A binder for this site on 4-oxalocrotonate tautomerase from Breoghania sp. had to satisfy two kinds of chemistry. The largely helical surface offered leucine, isoleucine and alanine side chains to bury, but around them lay charged and polar groups, which are costly to strip of water unless they find a partner. All structures and binding outcomes described here were computed, and none was measured.

Target sequence: MPLLDVAIASDKIALPCNRIAKILTELTAQHLHKDPMRTAVTIRRIATQDWFIGAAALSQEQGSFSLRIAVSEGTNSPDEMAAYIDAVFAAMNTLAGPVHEVSYVIVEEVPFKQWGFGGLTQFARSAGRAA

Starting nanobody (VHH): QVQLVESGGRLVQTGGSLRLSCAASGDTSRIKSMGWFRQAPGKEREFVAAILWDVNLTYYADSVAGRFTISRDNAKNTVALQMNSLKPEDTAIYYCAALARTPGGTYEYYWGQGTQVTVSS

Folding the sequences together gives this model.
Amino acid sequence: MPLLDVAIASDKIALPCNRIAKILTELTAQHLHKDPMRTAVTIRRIATQDWFIGAAALSQEQGSFSLRIAVSEGTNSPDEMAAYIDAVFAAMNTLAGPVHEVSYVIVEEVPFKQWGFGGLTQFARSAGRAA
Amino acid sequence: QVQLVESGGRLVQTGGSLRLSCAASGDTSRIKSMGWFRQAPGKEREFVAAILWDVNLTYYADSVAGRFTISRDNAKNTVALQMNSLKPEDTAIYYCAALARTPGGTYEYYWGQGTQVTVSS
């Protein structure tokens, strides 16, 4: 059910995107308890020269990333989200690292009526369970 | 605060096998991943294999996939690299690395001193 949008800038990435997506899917399942079969991941590679922190472009020795993950509102605790943010930073630092400390993970809680998959809102899917 | 000690590097013949070991000590509760890098003469240090603690997943560089196996012993904070079907191109200094959260809350890499692996024809 979650949607992950990932941007990565690093000259040190050792693994192909499909393996990175697998790792992020496993972290999302482990820390946020989301179904891997419903987890979608998109990955964009960005040149380090086009990624800026403090108005300075990244160096060839240090990369960065950003992750935006959408989840349904009220389905994860603040502690789960904090653990997830930490785990993703550590994993990306290992896979794409070293990475700049100013690499963001954003957990977006989306109301059930405002998103979905397969053409149905999460609200419509939850209402159907009672039938 | 994290100290890494590698062992097991030596001279072996092409087609042979070796097992490297790395023991972590110090603030080991903060370790998030451990792995192996290598550096051949005149080349940059390159990734070989890693284990991510949270999901206990292993990853390998394409050049070693299927020949090398990384494993860990959580009770001892030790990782091992089993290297099979060795080739002369595997000749390098092998470094153990750990990624850990510092007391100040940032992440840093910690490195061992390296162990020499030489694969002769």

Numbering ran sequentially along each chain, without an antibody scheme. At the start, the binder's CDR2 loop lay mainly against the target helix carrying I23 to H31, while CDR1 and CDR3 met the helix carrying D86 to T94. Each variant was built on and compared with the reference, the best design up to that point.

## Variant 1: L52W/Y109V

In CDR2, L52 had rested against target I23, A91 and T94. In CDR3, Y109 had hydrogen-bonded to the target's N93 backbone and touched its P98. The two replacements pushed predicted binding downward.

W52 kept only target A91, V109 made no lasting contact, and the binder shifted, breaking the salt bridge from framework E44 to target K12. Tryptophan may have been too bulky for a spot between two helices.

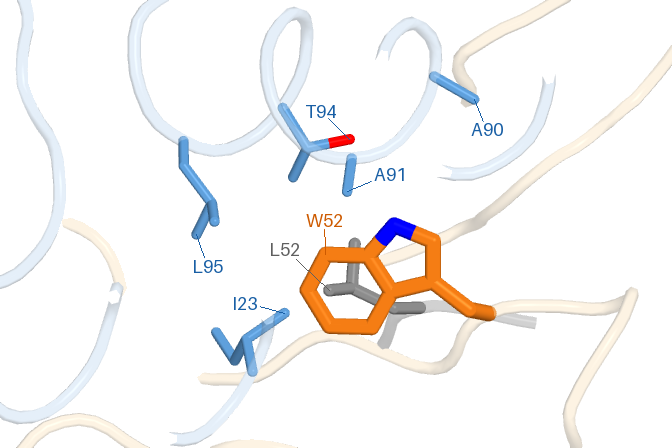
L52W is shown near target I23, A91 and T94, with the old side chain gray, the new one orange and target residues blue. In every panel, a dashed line is a polar contact in that particular model; only those that persist from model to model count as bonds in the text.

## Variant 2: S33D/Y59S/Y109S

S33 in CDR1 had hydrogen-bonded to target T94, Y59 in CDR2 had covered target L15 and I23, and Y109 had met target N93 and P98. The modelled interaction between the target and this variant was essentially unaffected.

D33 kept the hydrogen bond and reached target A90, while the two serines made little contact. Either the tyrosines contributed little in this pose, or new contacts offset their loss.

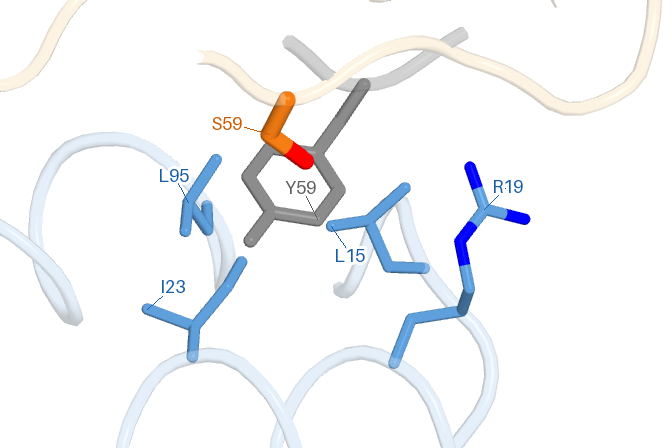
Y59S is shown beside target L15, R19, I23 and L95.

## Variant 3: L52V/V55L/L99A

L52 had spanned both helices, its CDR2 neighbour V55 had touched target E26, L27 and Q30, and L99 in CDR3 had touched target A90 and N93. In this variant, the predicted bond with the target was far weaker than in the reference.

No reliable pose emerged. Shortening two leucines plausibly removed needed hydrophobic packing, although the larger residue at 55 could also have interfered.

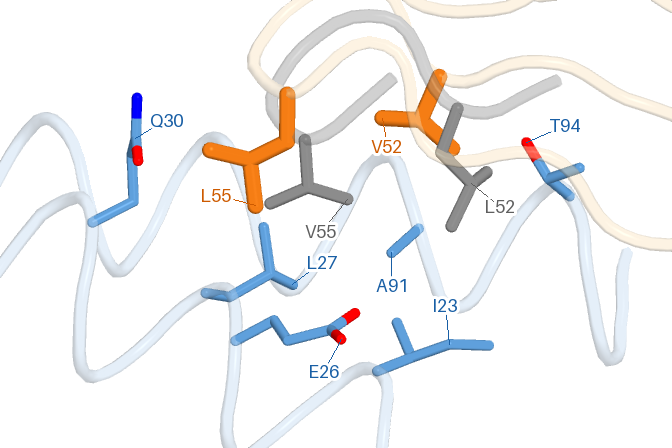
V55L and L52V appear with target I23, E26, L27, Q30, A91 and T94.

## Variant 4: D54N/L99Y

D54 in CDR2 had formed a backbone hydrogen bond with target Q30 and also hydrogen-bonded to target H31. L99 had lain against target A90 and N93. Together, the replacements pushed computed binding sharply downward.

The binder could not be placed with confidence. Since asparagine preserves the shape of aspartate, crowding by tyrosine was the likelier cause, though neither change was tested alone.

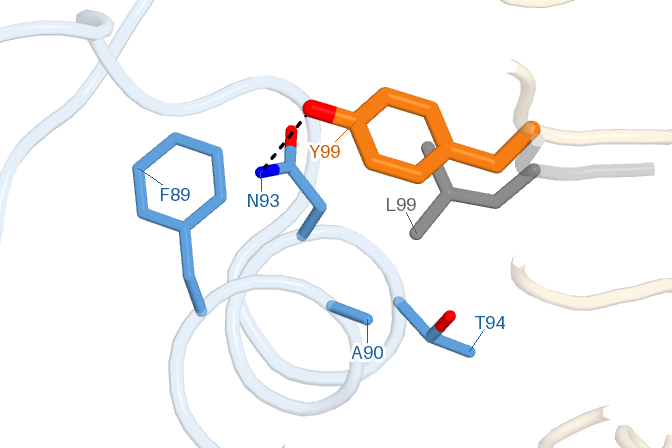
L99Y is drawn with target F89, A90, N93 and T94.

## Variant 5: V55W/R101W

V55 had sat against target E26, L27 and Q30, and R101 in CDR3 had formed a salt bridge with target D86. The predicted interaction suffered greatly.

The new contacts were uncertain. Tryptophan cannot preserve an ion pair at 101, and its rings may not have fitted at 55.

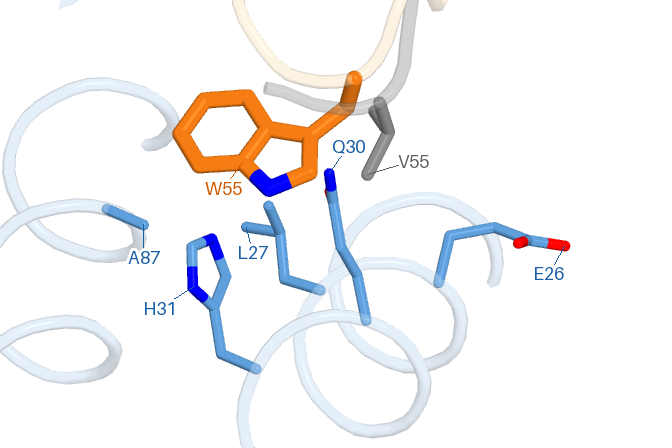
V55W, laid onto the earlier design's pose, appears among target E26, L27, Q30 and H31.

## Variant 6: S33F/D54L/Y107V

S33 had hydrogen-bonded to target T94, and D54 to target Q30 and H31. Y107 in CDR3 had hydrogen-bonded to target D86 while covering target F89 and A90. In this variant, binding was expected to be weaker than in the reference.

No dependable arrangement was found. Losing a polar group at 54, losing the ring at 107 and adding one at 33 were all possible causes.

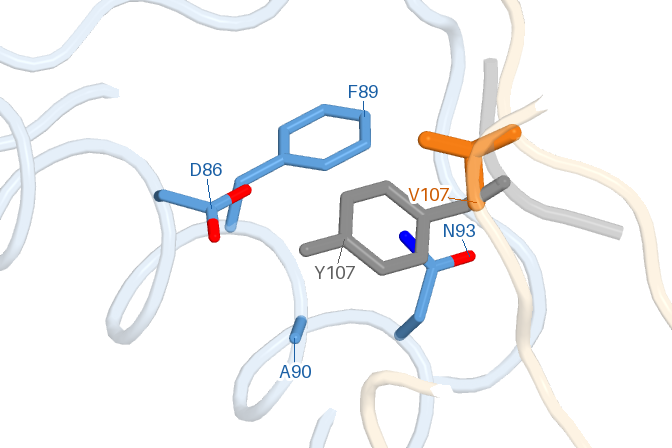
Y107V is shown with target D86, F89, A90 and N93.

## Variant 7: D54S/T106R

D54 had engaged target Q30 and H31, whereas T106 in CDR3 had only grazed target E101. This pair pushed predicted binding strongly upward and was carried forward in the new reference.

S54 kept the hydrogen bond to target H31, and R106 settled against target E101. Framework F47 gained target L15 and T94, while S33 lost its hold on the latter. Removing a negative charge and adding a positive one probably suited a surface bearing D86 and E101, but the two contributions could not be separated.

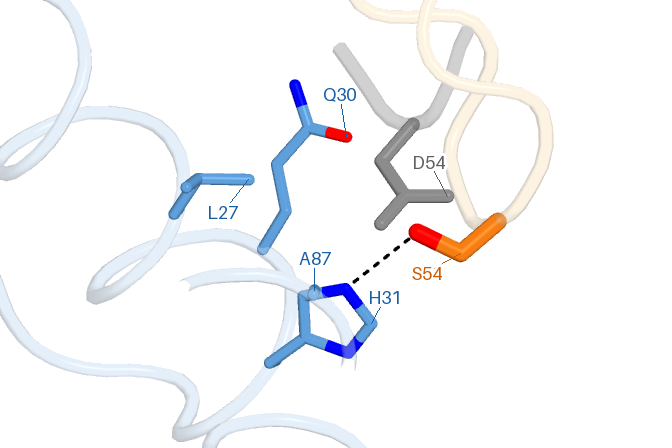
D54S appears beside target L27, Q30, H31 and A87.

## Variant 8: S33A/L57R

In the new reference, S33 had only brushed target T94, and L57 in CDR2 had leaned on target E26 and L27. The modelled interaction suffered badly.

A33 touched target T94. R57 formed a salt bridge with target E26 but also approached target K22, and S54 lost its hydrogen bond. Repulsion and a disturbed CDR2 likely outweighed the new ion pair.

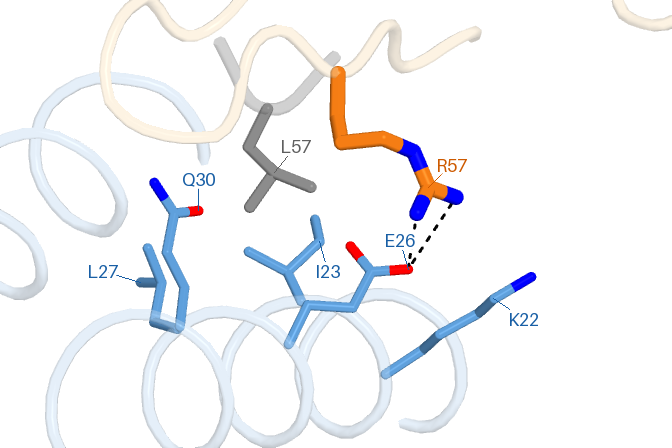
L57R is drawn among target K22, E26 and L27.

## Variant 9: S33L/R101K/Y107F

S33 had scarcely reached target T94. R101 and Y107 had both bonded to target D86, with the tyrosine also covering target F89 and A90. In this variant, the predicted bond with the target was stronger, and all three replacements entered the reference.

L33 packed against target T94, K101 retained the salt bridge, and F107 retained the ring contacts without the hydroxyl. Y59 also gained a hydrogen bond to target T94 as Y109 lost one. Fuller burial of that threonine was a plausible, unproven explanation.

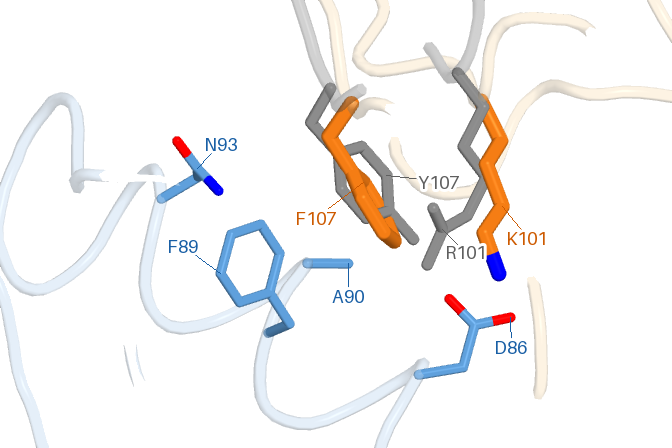
Y107F and R101K are shown with target D86, F89, A90 and N93.

## Variant 10: R106K/Y109R

R106 had paired with target E101, and Y109 had touched target N93 and hydrogen-bonded to its backbone. Basically, these replacements left computed binding where it was, and the reference stood.

K106 kept the salt bridge and R109 the backbone bond, suggesting that those interactions mattered more than the exact side chains.

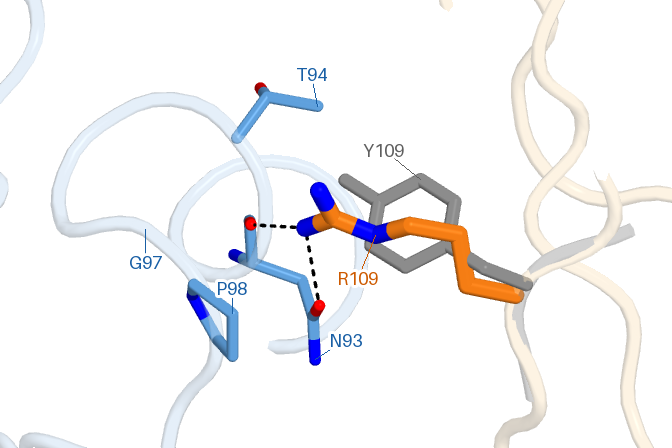
Y109R appears near target N93, T94, G97 and P98.

## Variant 11: K32R/W53F

K32 in CDR1 had packed and paired with target D86, while W53 in CDR2 had no consistent target partner. The predicted interaction benefited, and this variant became the reference.

R32 made the same contacts as lysine, and F53 remained without a partner, so the contacts did not explain the gain.

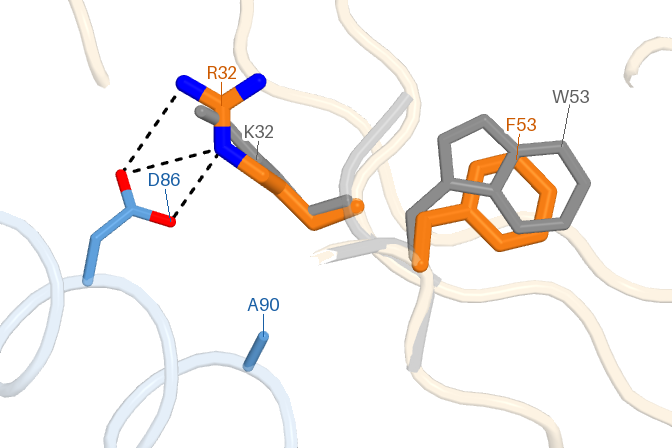
K32R and W53F are drawn with target D86 and A90.

## Variant 12: R32N/L57N/Y59V

R32 had paired with target D86, and L57 had touched target E26 and L27. Y59 had covered target I23, T94 and L95, hydrogen-bonding to the threonine. In this variant, modelled binding was far weaker than in the reference.

No trustworthy pose remained. Giving up a charge, a hydrophobic side chain and an aromatic ring probably loosened the hold on both helices.

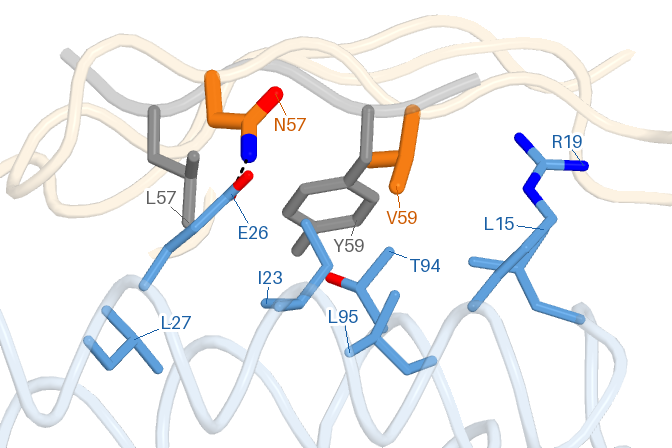
Y59V and L57N appear with target I23, E26, L27, T94 and L95.

## Variant 13: L33F/L99I/F107W

L33 had touched target T94, L99 target A90 and N93, and F107 target F89 and A90. These replacements pushed predicted binding steeply downward.

F33 still met target T94 and W107 added target D86, but I99 lost target A90. F47 and R106 also lost their packing on target T94 and E101, respectively. Shape seemed to matter beyond hydrophobicity, with larger rings or altered branching displacing neighbours.

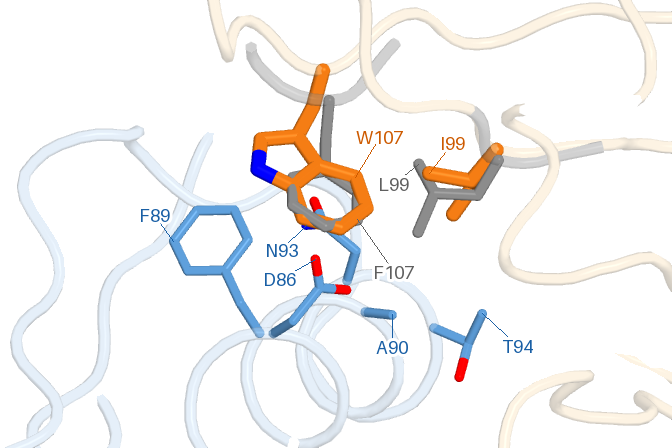
F107W and L99I are shown against target D86, F89, A90 and N93.

## Variant 14: R32G/K101R

R32 and K101 had each formed a salt bridge with target D86. The computed interaction suffered.

R101 kept its bridge, as in the starting design, while G32 made no stable contact. The missing second bridge was the likely cost, perhaps along with added loop flexibility.

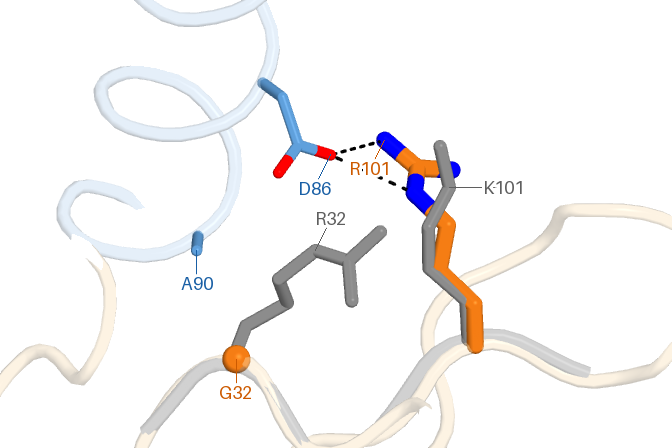
K101R and R32G are drawn beside target D86 and A90.

## Variant 15: S54I/R106Y

S54 had hydrogen-bonded to target H31, and R106 had rested on target E101. In this variant, the predicted bond with the target was much weaker than in the reference.

Both new residues touched the same partners, but without the hydrogen bond or the positive charge, and framework Y60 lost its backbone bond to target R19. Packing apparently could not substitute for polar complementarity.

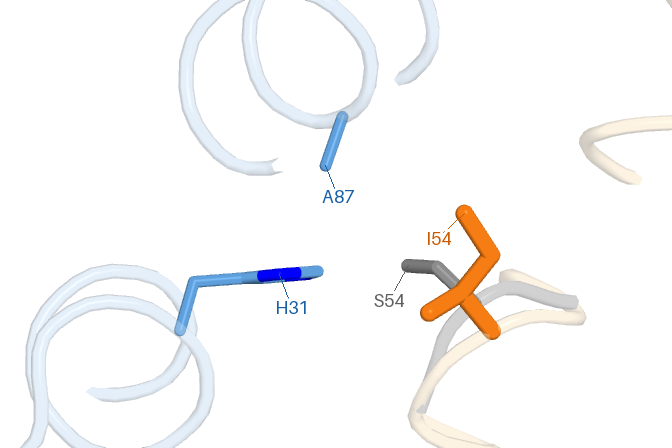
S54I is shown with target H31 and A87.

## What the predictions favored

Variant 11 was the best design overall. It carried K32R/S33L/W53F/D54S/R101K/T106R/Y107F and was predicted to bind far better than the start.

Final sequence: QVQLVESGGRLVQTGGSLRLSCAASGDTSRIRLMGWFRQAPGKEREFVAAILFSVNLTYYADSVAGRFTISRDNAKNTVALQMNSLKPEDTAIYYCAALAKTPGGRFEYYWGQGTQVTVSS

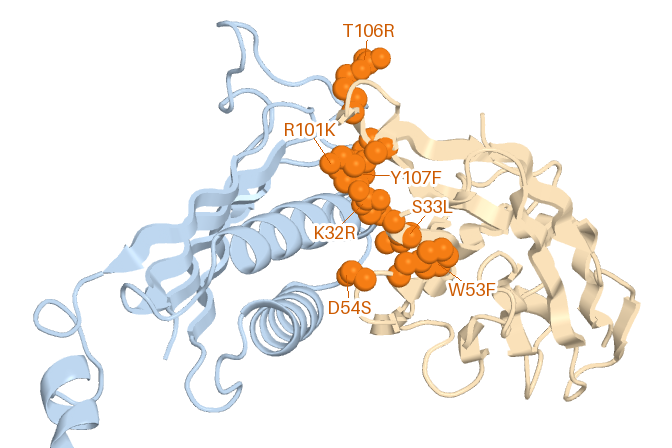
The final complex is shown with the target pale blue, the binder pale orange and side chains that differ from the start as orange spheres.

The predictions favored positive side chains at binder positions 32 and 101, facing target D86, and at 106, facing target E101. At 54 they favored a small, neutral hydrogen-bonding residue for target H31. Hydrophobic packing came from L33, L99 and F107 along target F89 to T94, and from L52, V55 and L57 along target E26 to H31, with Y59 spanning both helices. Framework E44 and D62 added salt bridges to target K12 and R19, while position 109 appeared fairly tolerant.

Because replacements always came in groups, these preferences remained inferences. The predictions argued against large rings at 33, 52, 55 and 99, shortened interface leucines, a hydrophobic residue at 54, a positive charge at 57 near target K22, and the loss of the positive charges facing the target's acidic residues.